# Binding the helical face of a Plakobranchidae profilin

This site asks a binder to cover nonpolar side chains while accommodating the polar and charged ones among them. It lies on profilin from Plakobranchidae, where the N-terminal and C-terminal helices and a neighboring loop present tyrosine, valine, methionine and leucine alongside asparagine, glutamate and lysine. Burying the first group can be rewarding, but burying the second without partners has a cost.

Target sequence: MSSWDTYVDNLEKGLGQCKYVAILGKSGDSPLSIWAESPDKSSLNPSHAELLSVAASVMKEDNSLMGTGLQLGGVKFACIRSEPGVLICQGKYENKDYSLVFASTGNCLLIGFNPQAEVKTTKVREAVEVMKNYLKEAGY

Starting design, a helical minibinder of 85 residues: MSESEEAERRREERRKLGLEFLSIAMQLIAENEIPEEEARRLRAEILRKAAEMINNPDEDEIRRLIAKIRRMLAEARRRRRARRQ

Folding the sequences together gives this model.
Amino acid sequence: MSSWDTYVDNLEKGLGQCKYVAILGKSGDSPLSIWAESPDKSSLNPSHAELLSVAASVMKEDNSLMGTGLQLGGVKFACIRSEPGVLICQGKYENKDYSLVFASTGNCLLIGFNPQAEVKTTKVREAVEVMKNYLKEAGY
Amino acid sequence: MSESEEAERRREERRKLGLEFLSIAMQLIAENEIPEEEARRLRAEILRKAAEMINNPDEDEIRRLIAKIRRMLAEARRRRRARRQ
């Protein structure tokens, strides 16, 4: 298991607040790439092209997504809160219990998702942000 | 194995230990009935300690701390189960 797969596993099983996780990042002048992704994609199954496109939009932090929302893995999300380095999203329509959180260190983006109604969006956000801050302290 | 490969392997192991500590300590906070203001301060302290483990060369000290927190978590879970029954 790579170092990045260990982070995904921790968000899924250790902290236990996410059912789908992705980590994207860049090193120096390299293009954004997918560093790790949940092996079980039964809850959310974005294509890699979709992940890269969404991640690039989120990392711009220009607030356009607050107006348009976003789609990931065939699910439409409203973007309900934007803060420096953090974007909080909630599923639309029949998926209103779906939580989707993005947290960025500037060169690295963590994506955490949970479809379960009993797991509140604030808990998903807390877990993703804790991991983002740990990565930032580790030099990412 | 070259020195640089061994150094990277040891750093990766410390990162894994830091993550293990972070996860267990956060679960311990969740298992206890700690007021949110105090819980917030404890989570910040735990994050700082986990990050320090990346640079701590004494892996045995880190493993002993993790073992201690695991015992505390197990005890907290036993207490919670007893309260529910």

All structures and outcomes here are computed predictions, plausible but never checked by measurement. Each design makes one edit to the running best, initially the starting design, and is compared with it.

## The target's N-terminus and the surface around Tyr134

In this model, Glu12Met appears to leave the binder far worse at binding the target. Glu12, on binder helix 1, rests against target Ser3, while the methionine variant has no reliable placement on the target. A charged side chain may suit this polar edge better than a nonpolar one, though so modest a contact does not explain the size of the loss.

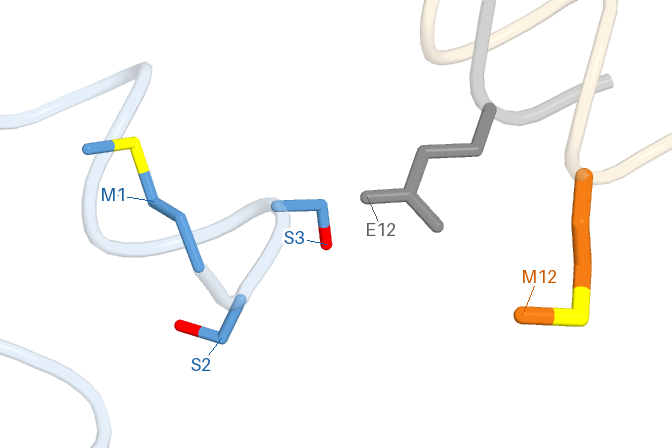
Glu12Met beside target Met1, Ser2 and Ser3, with the old side chain in gray, the new one in orange and the target's residues in blue. Only one of the repeated predictions is pictured each time, with dashes for its possible hydrogen bonds; a bond that most other predictions lack is treated as absent in the text.

Assessed with Ala50Leu, the binder is predicted to underperform the running best by a wide margin. Ala50, on binder helix 2, sets its methyl group against target Tyr134. With leucine, the model cannot settle on a bound arrangement, perhaps because there is too little room beside the ring for a larger, branched side chain.

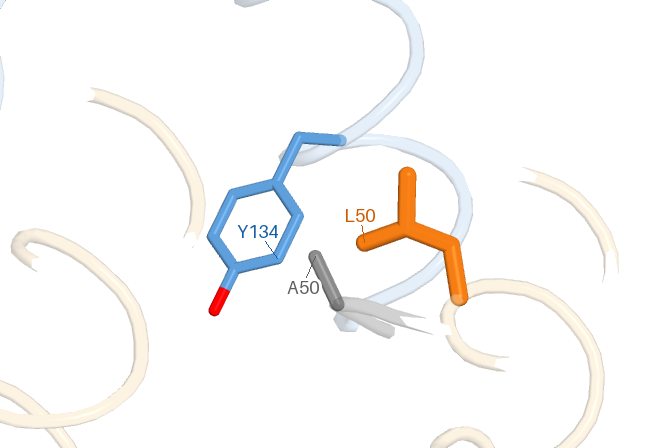
Ala50Leu laid onto the earlier design's pose, beside target Tyr134.

For the Leu22Phe variant, we'd expect binding to be much weaker than the running best's. Leu22, on binder helix 1, touches target Val130 and Tyr134, which lie a helical turn apart. Phenylalanine keeps the position nonpolar, yet the complex becomes uncertain, suggesting that a rigid ring is a poor shape for this space.

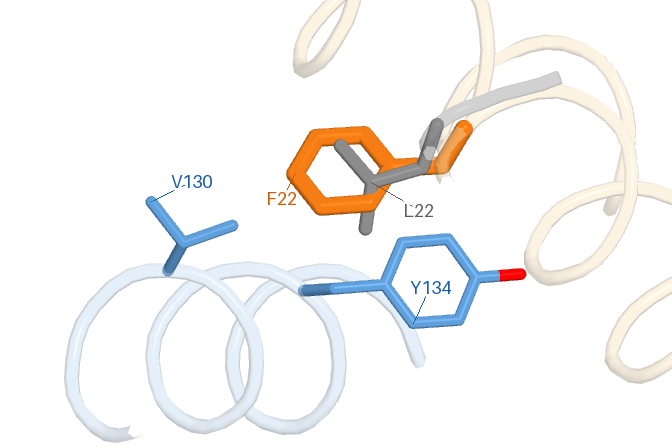
Leu22Phe with target Val130 and Tyr134.

With Glu12Val in place, predicted binding is weaker than for the running best. The glutamate's contact with target Ser3 again gives way to an unresolved complex, although the setback is smaller than with methionine. Both replacements remove a charge, so polarity may matter here, either at the interface or within the binder's own helix.

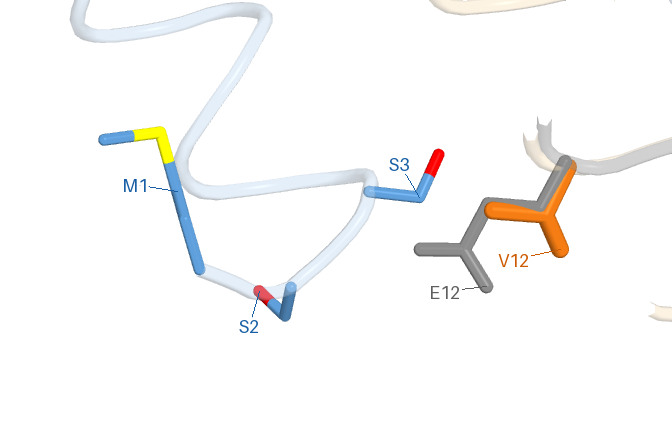
Glu12Val superimposed on the earlier design's pose, near target Met1, Ser2 and Ser3.

If Ile54Lys is made, modelled binding is likely to be poorer. Ile54, on binder helix 2, covers target Tyr134 and Ala138, whereas the lysine variant yields no trustworthy contacts. A plausible cause is that a charged group is costly to bury against a ring and a methyl group.

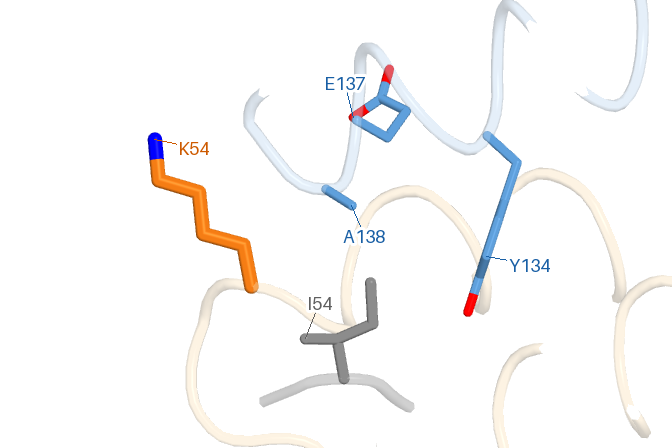
Ile54Lys overlaid on the earlier design's pose, with target Tyr134, Glu137 and Ala138.

Ile54Phe is predicted to be strongly unfavorable for binding. The isoleucine's fit against target Tyr134 and Ala138 is again replaced by an uncertain docking. Since nonpolar phenylalanine fares even worse than lysine, the position seems to depend on size and shape as well as hydrophobicity.

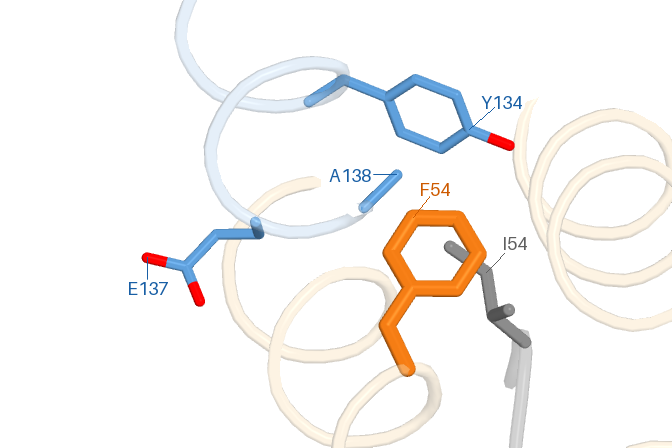
Ile54Phe beside target Tyr134, Glu137 and Ala138.

In this model, Gly18Met appears to make the binder much worse at binding the target. Gly18, on binder helix 1, only grazes target Tyr134, and the methionine variant cannot be placed dependably. What looks like a gap to fill may be the clearance that the tyrosine ring needs.

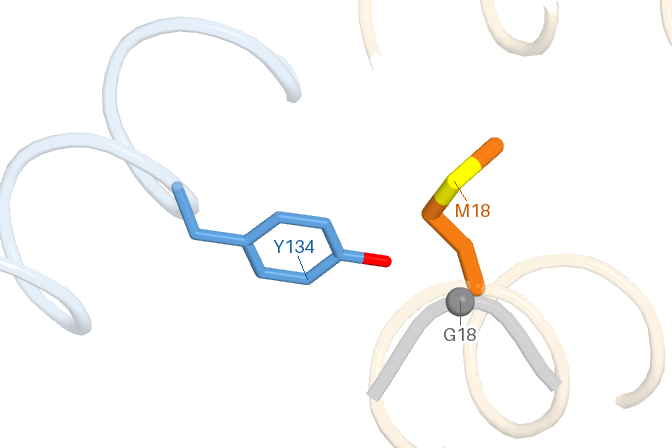
Gly18Met laid onto the earlier design's pose, next to target Tyr134.

Assessed with Ala50Gly, the binder falls far below the running best in the predictions. The methyl group that meets target Tyr134 is gone, and no well-defined complex emerges. Glycine also tends to loosen helices. Together with the leucine result, this suggests a position that needs a small side chain. The starting design remains the running best.

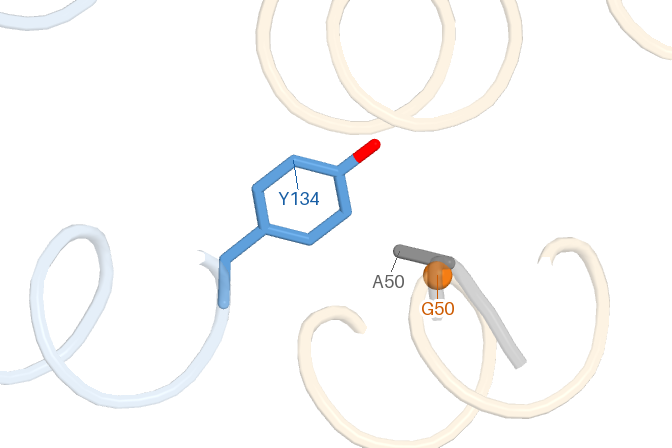
Ala50Gly with target Tyr134.

For the Arg15Ile variant, we'd expect much stronger binding than the running best's. Arg15, on binder helix 1, hydrogen-bonds to target Tyr134 through its backbone. Isoleucine keeps that bond and adds packing against target Tyr7, Tyr134 and Ala138. Elsewhere, binder Arg11 gains a hydrogen bond to the backbone of target Ala138, and binder Leu19 loses touch with target Thr6. The gain probably comes from a compact nonpolar side chain covering surface that arginine leaves unused. Arg15Ile is carried forward.

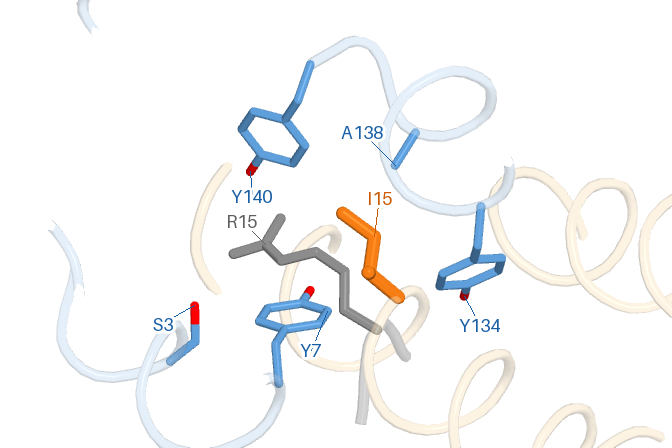
Arg15Ile among target Ser3, Tyr7, Tyr134, Ala138 and Tyr140.

## Binder helix 3

With Lys68Ile in place, computed binding is about the same as for the running best. Neither lysine nor isoleucine makes lasting contact with the target from this position on binder helix 3, which probably explains why exchanging a charge for a nonpolar group matters so little here. The edit is not kept.

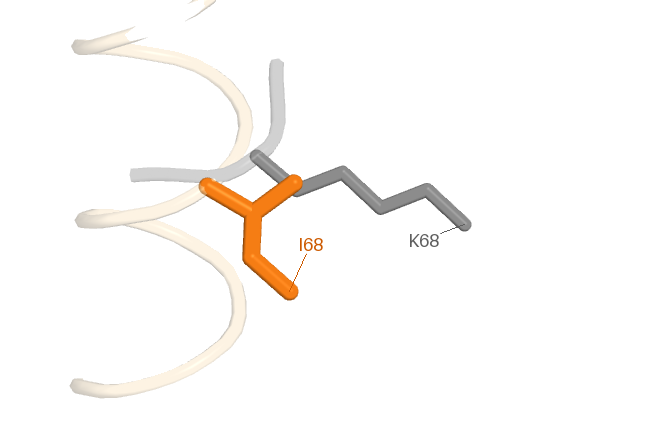
Lys68Ile, with no target residue near enough to be drawn.

## Binder helix 1 along the target's N-terminal helix

If Leu19Phe is made, binding is expected to be far poorer. Binder Leu19 nestles among target Tyr7, Asn10, Met131 and Tyr134, with its backbone hydrogen-bonded to Tyr134. Phenylalanine retains all of this and reaches target Leu135, while binder Leu22 picks up target Met131. However, binder Ser23 loses its hydrogen bond to target Asn10. The ring may crowd a site that is already well filled, at a cost that the added contacts do not repay.

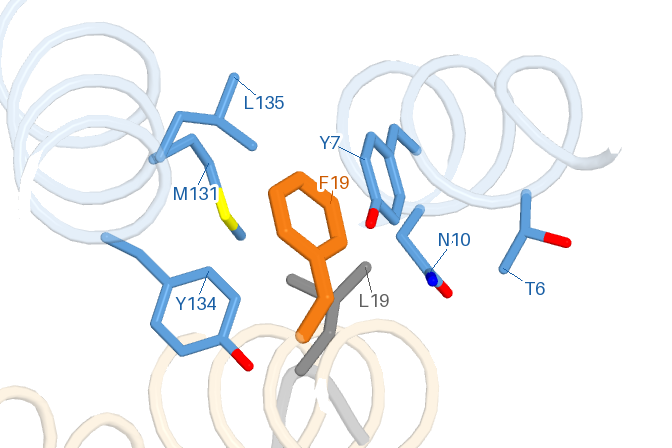
Leu19Phe among target Thr6, Tyr7, Asn10, Met131, Tyr134 and Leu135.

Ser23Thr is predicted to be favorable for binding. Both residues hydrogen-bond to target Asn10 and lie against target Gly14, so the contacts alone do not explain the gain. Threonine's extra methyl group may fill the space over the glycine more snugly while the hydroxyl keeps its partner. Ser23Thr joins Arg15Ile in the running best.

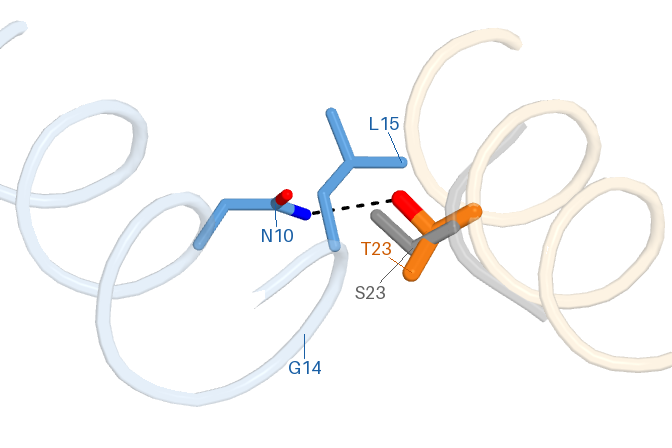
Ser23Thr with target Asn10, Gly14 and Leu15.

In this model, Gln27Glu appears to leave the binder much less able to bind the target. Binder Gln27 hydrogen-bonds to the backbone of target Gly14, whereas glutamate merely brushes target Lys13 and Gly14. A new packing contact between binder Thr23 and target Asn10 does not compensate. The likely reason is that glutamine's amide can donate a hydrogen bond to a carbonyl at the helix end, which a charged carboxylate cannot do.

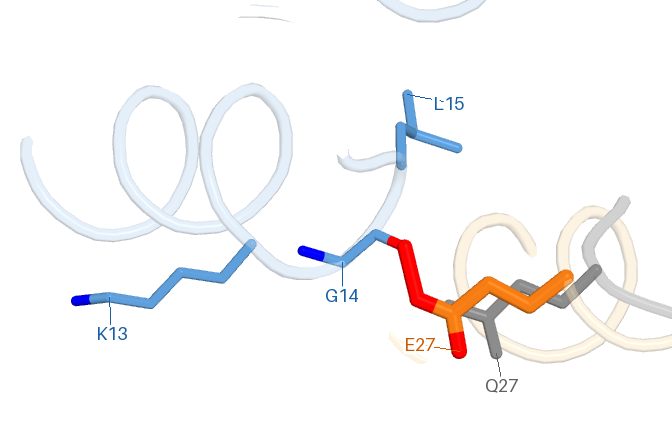
Gln27Glu beside target Lys13, Gly14 and Leu15.

## Binder helix 2 along the target's C-terminal helix

Assessed with Ala50Gln, the binder is predicted to trail the running best by a long way. Glutamine trades alanine's contact with target Tyr134 for contacts with target Val130 and Asn133, including a hydrogen bond to the Val130 backbone. The binder shifts, bringing its Leu22 against target Met131 and its Met26 against target Leu11 and Ala127. Binder Ile15 loses both its packing and its backbone hydrogen bond with target Tyr134, and binder Arg11 loses its bond to target Ala138. As with leucine, a larger side chain seems incompatible with the original fit.

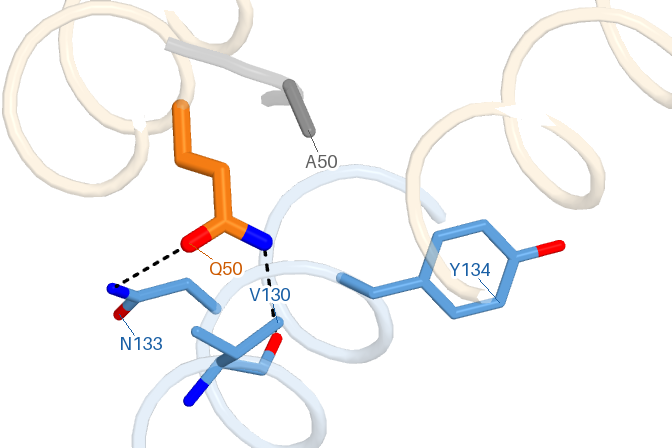
Ala50Gln with the old binder laid onto the new pose, showing target Val130, Asn133 and Tyr134.

For the Ala51Trp variant, we'd expect binding to be far weaker than the running best's. Binder Ala51 touches target Glu137, and tryptophan finds no further partner. The contacts offer no clear explanation, though a large ring beside a carboxylate may add bulk with little nonpolar surface to cover. Both alanines stay.

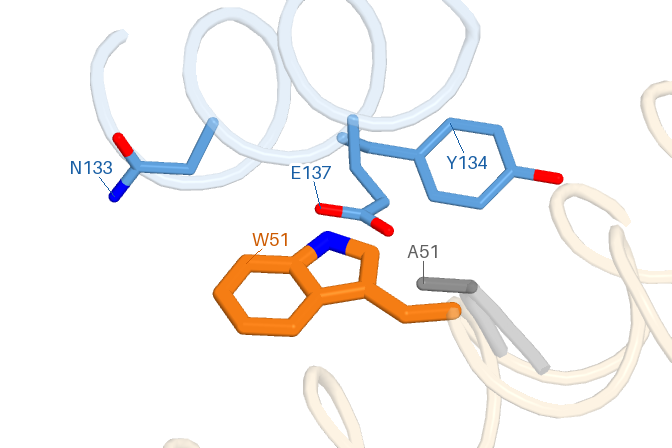
Ala51Trp near target Asn133, Tyr134 and Glu137.

## The rim by the target's loop

With Ala30Trp in place, predicted binding is stronger than for the running best. Ala30, on binder helix 1, has no consistent contact with the target. Tryptophan reaches target Leu15 and Gln17 in the loop and Lys123 and Ala127 in the C-terminal helix, and hydrogen-bonds to target Glu126. The indole appears to suit this rim because it offers both a broad face for packing and an NH for the acidic residue. The edit is kept.

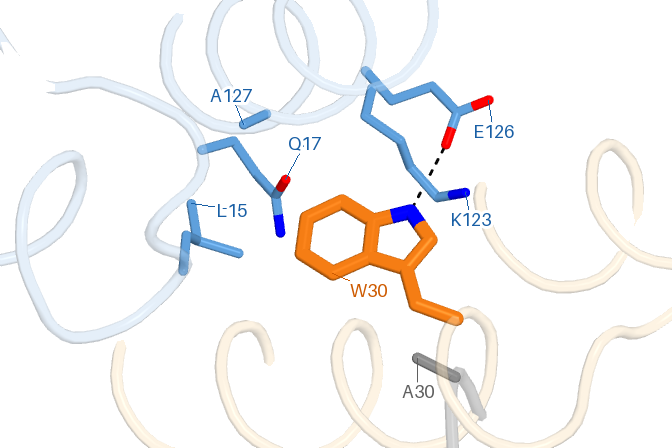
Ala30Trp among target Leu15, Gln17, Lys123, Glu126 and Ala127.

## The interface as a whole

The best design overall is Arg15Ile + Ser23Thr + Ala30Trp. It is predicted to bind far better than the starting design, and its interface is modelled with confidence.

Final sequence: MSESEEAERRREERIKLGLEFLTIAMQLIWENEIPEEEARRLRAEILRKAAEMINNPDEDEIRRLIAKIRRMLAEARRRRRARRQ

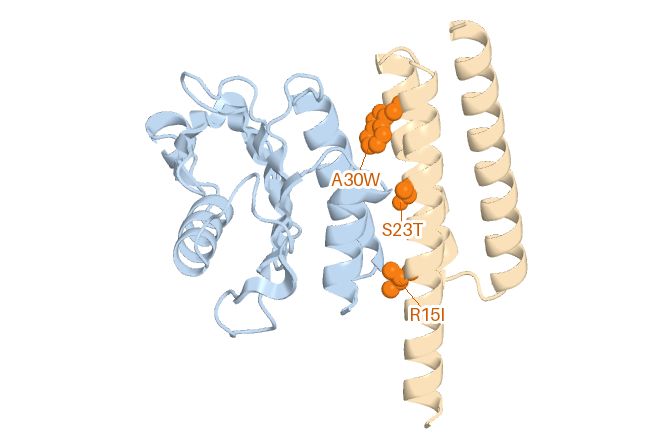
The whole final complex, with the target in pale blue, the binder in pale orange and the side chains of Arg15Ile + Ser23Thr + Ala30Trp as orange spheres.

The predictions favor a close aliphatic fit around target Tyr134, supplied by binder Ile15, Leu19, Leu22, Leu47, Ala50 and Ile54, with Met26 extending the cover to target Leu15 and Val130. Shape appears to matter throughout this core. The model disfavors phenylalanine at binder positions 19, 22 and 54, lysine at 54 and methionine in place of Gly18. At position 50 it prefers alanine to glycine, leucine or glutamine.

Around that core, the predictions favor polar groups with matched partners: threonine at binder position 23 for target Asn10, and an amide donor at 27 for the backbone of target Gly14, where an acid is best avoided. Binder Arg11 bonds to the backbone of target Ala138, and binder Arg43 forms a salt bridge with target Glu126, though neither arginine is tested by an edit. Binder Glu12 is preferred to methionine or valine.

A large aromatic side chain is favored where it can reach unused surface. The predictions support tryptophan at binder position 30, bridging the target's loop and C-terminal helix, and argue against it at 51, where alanine already meets target Glu137.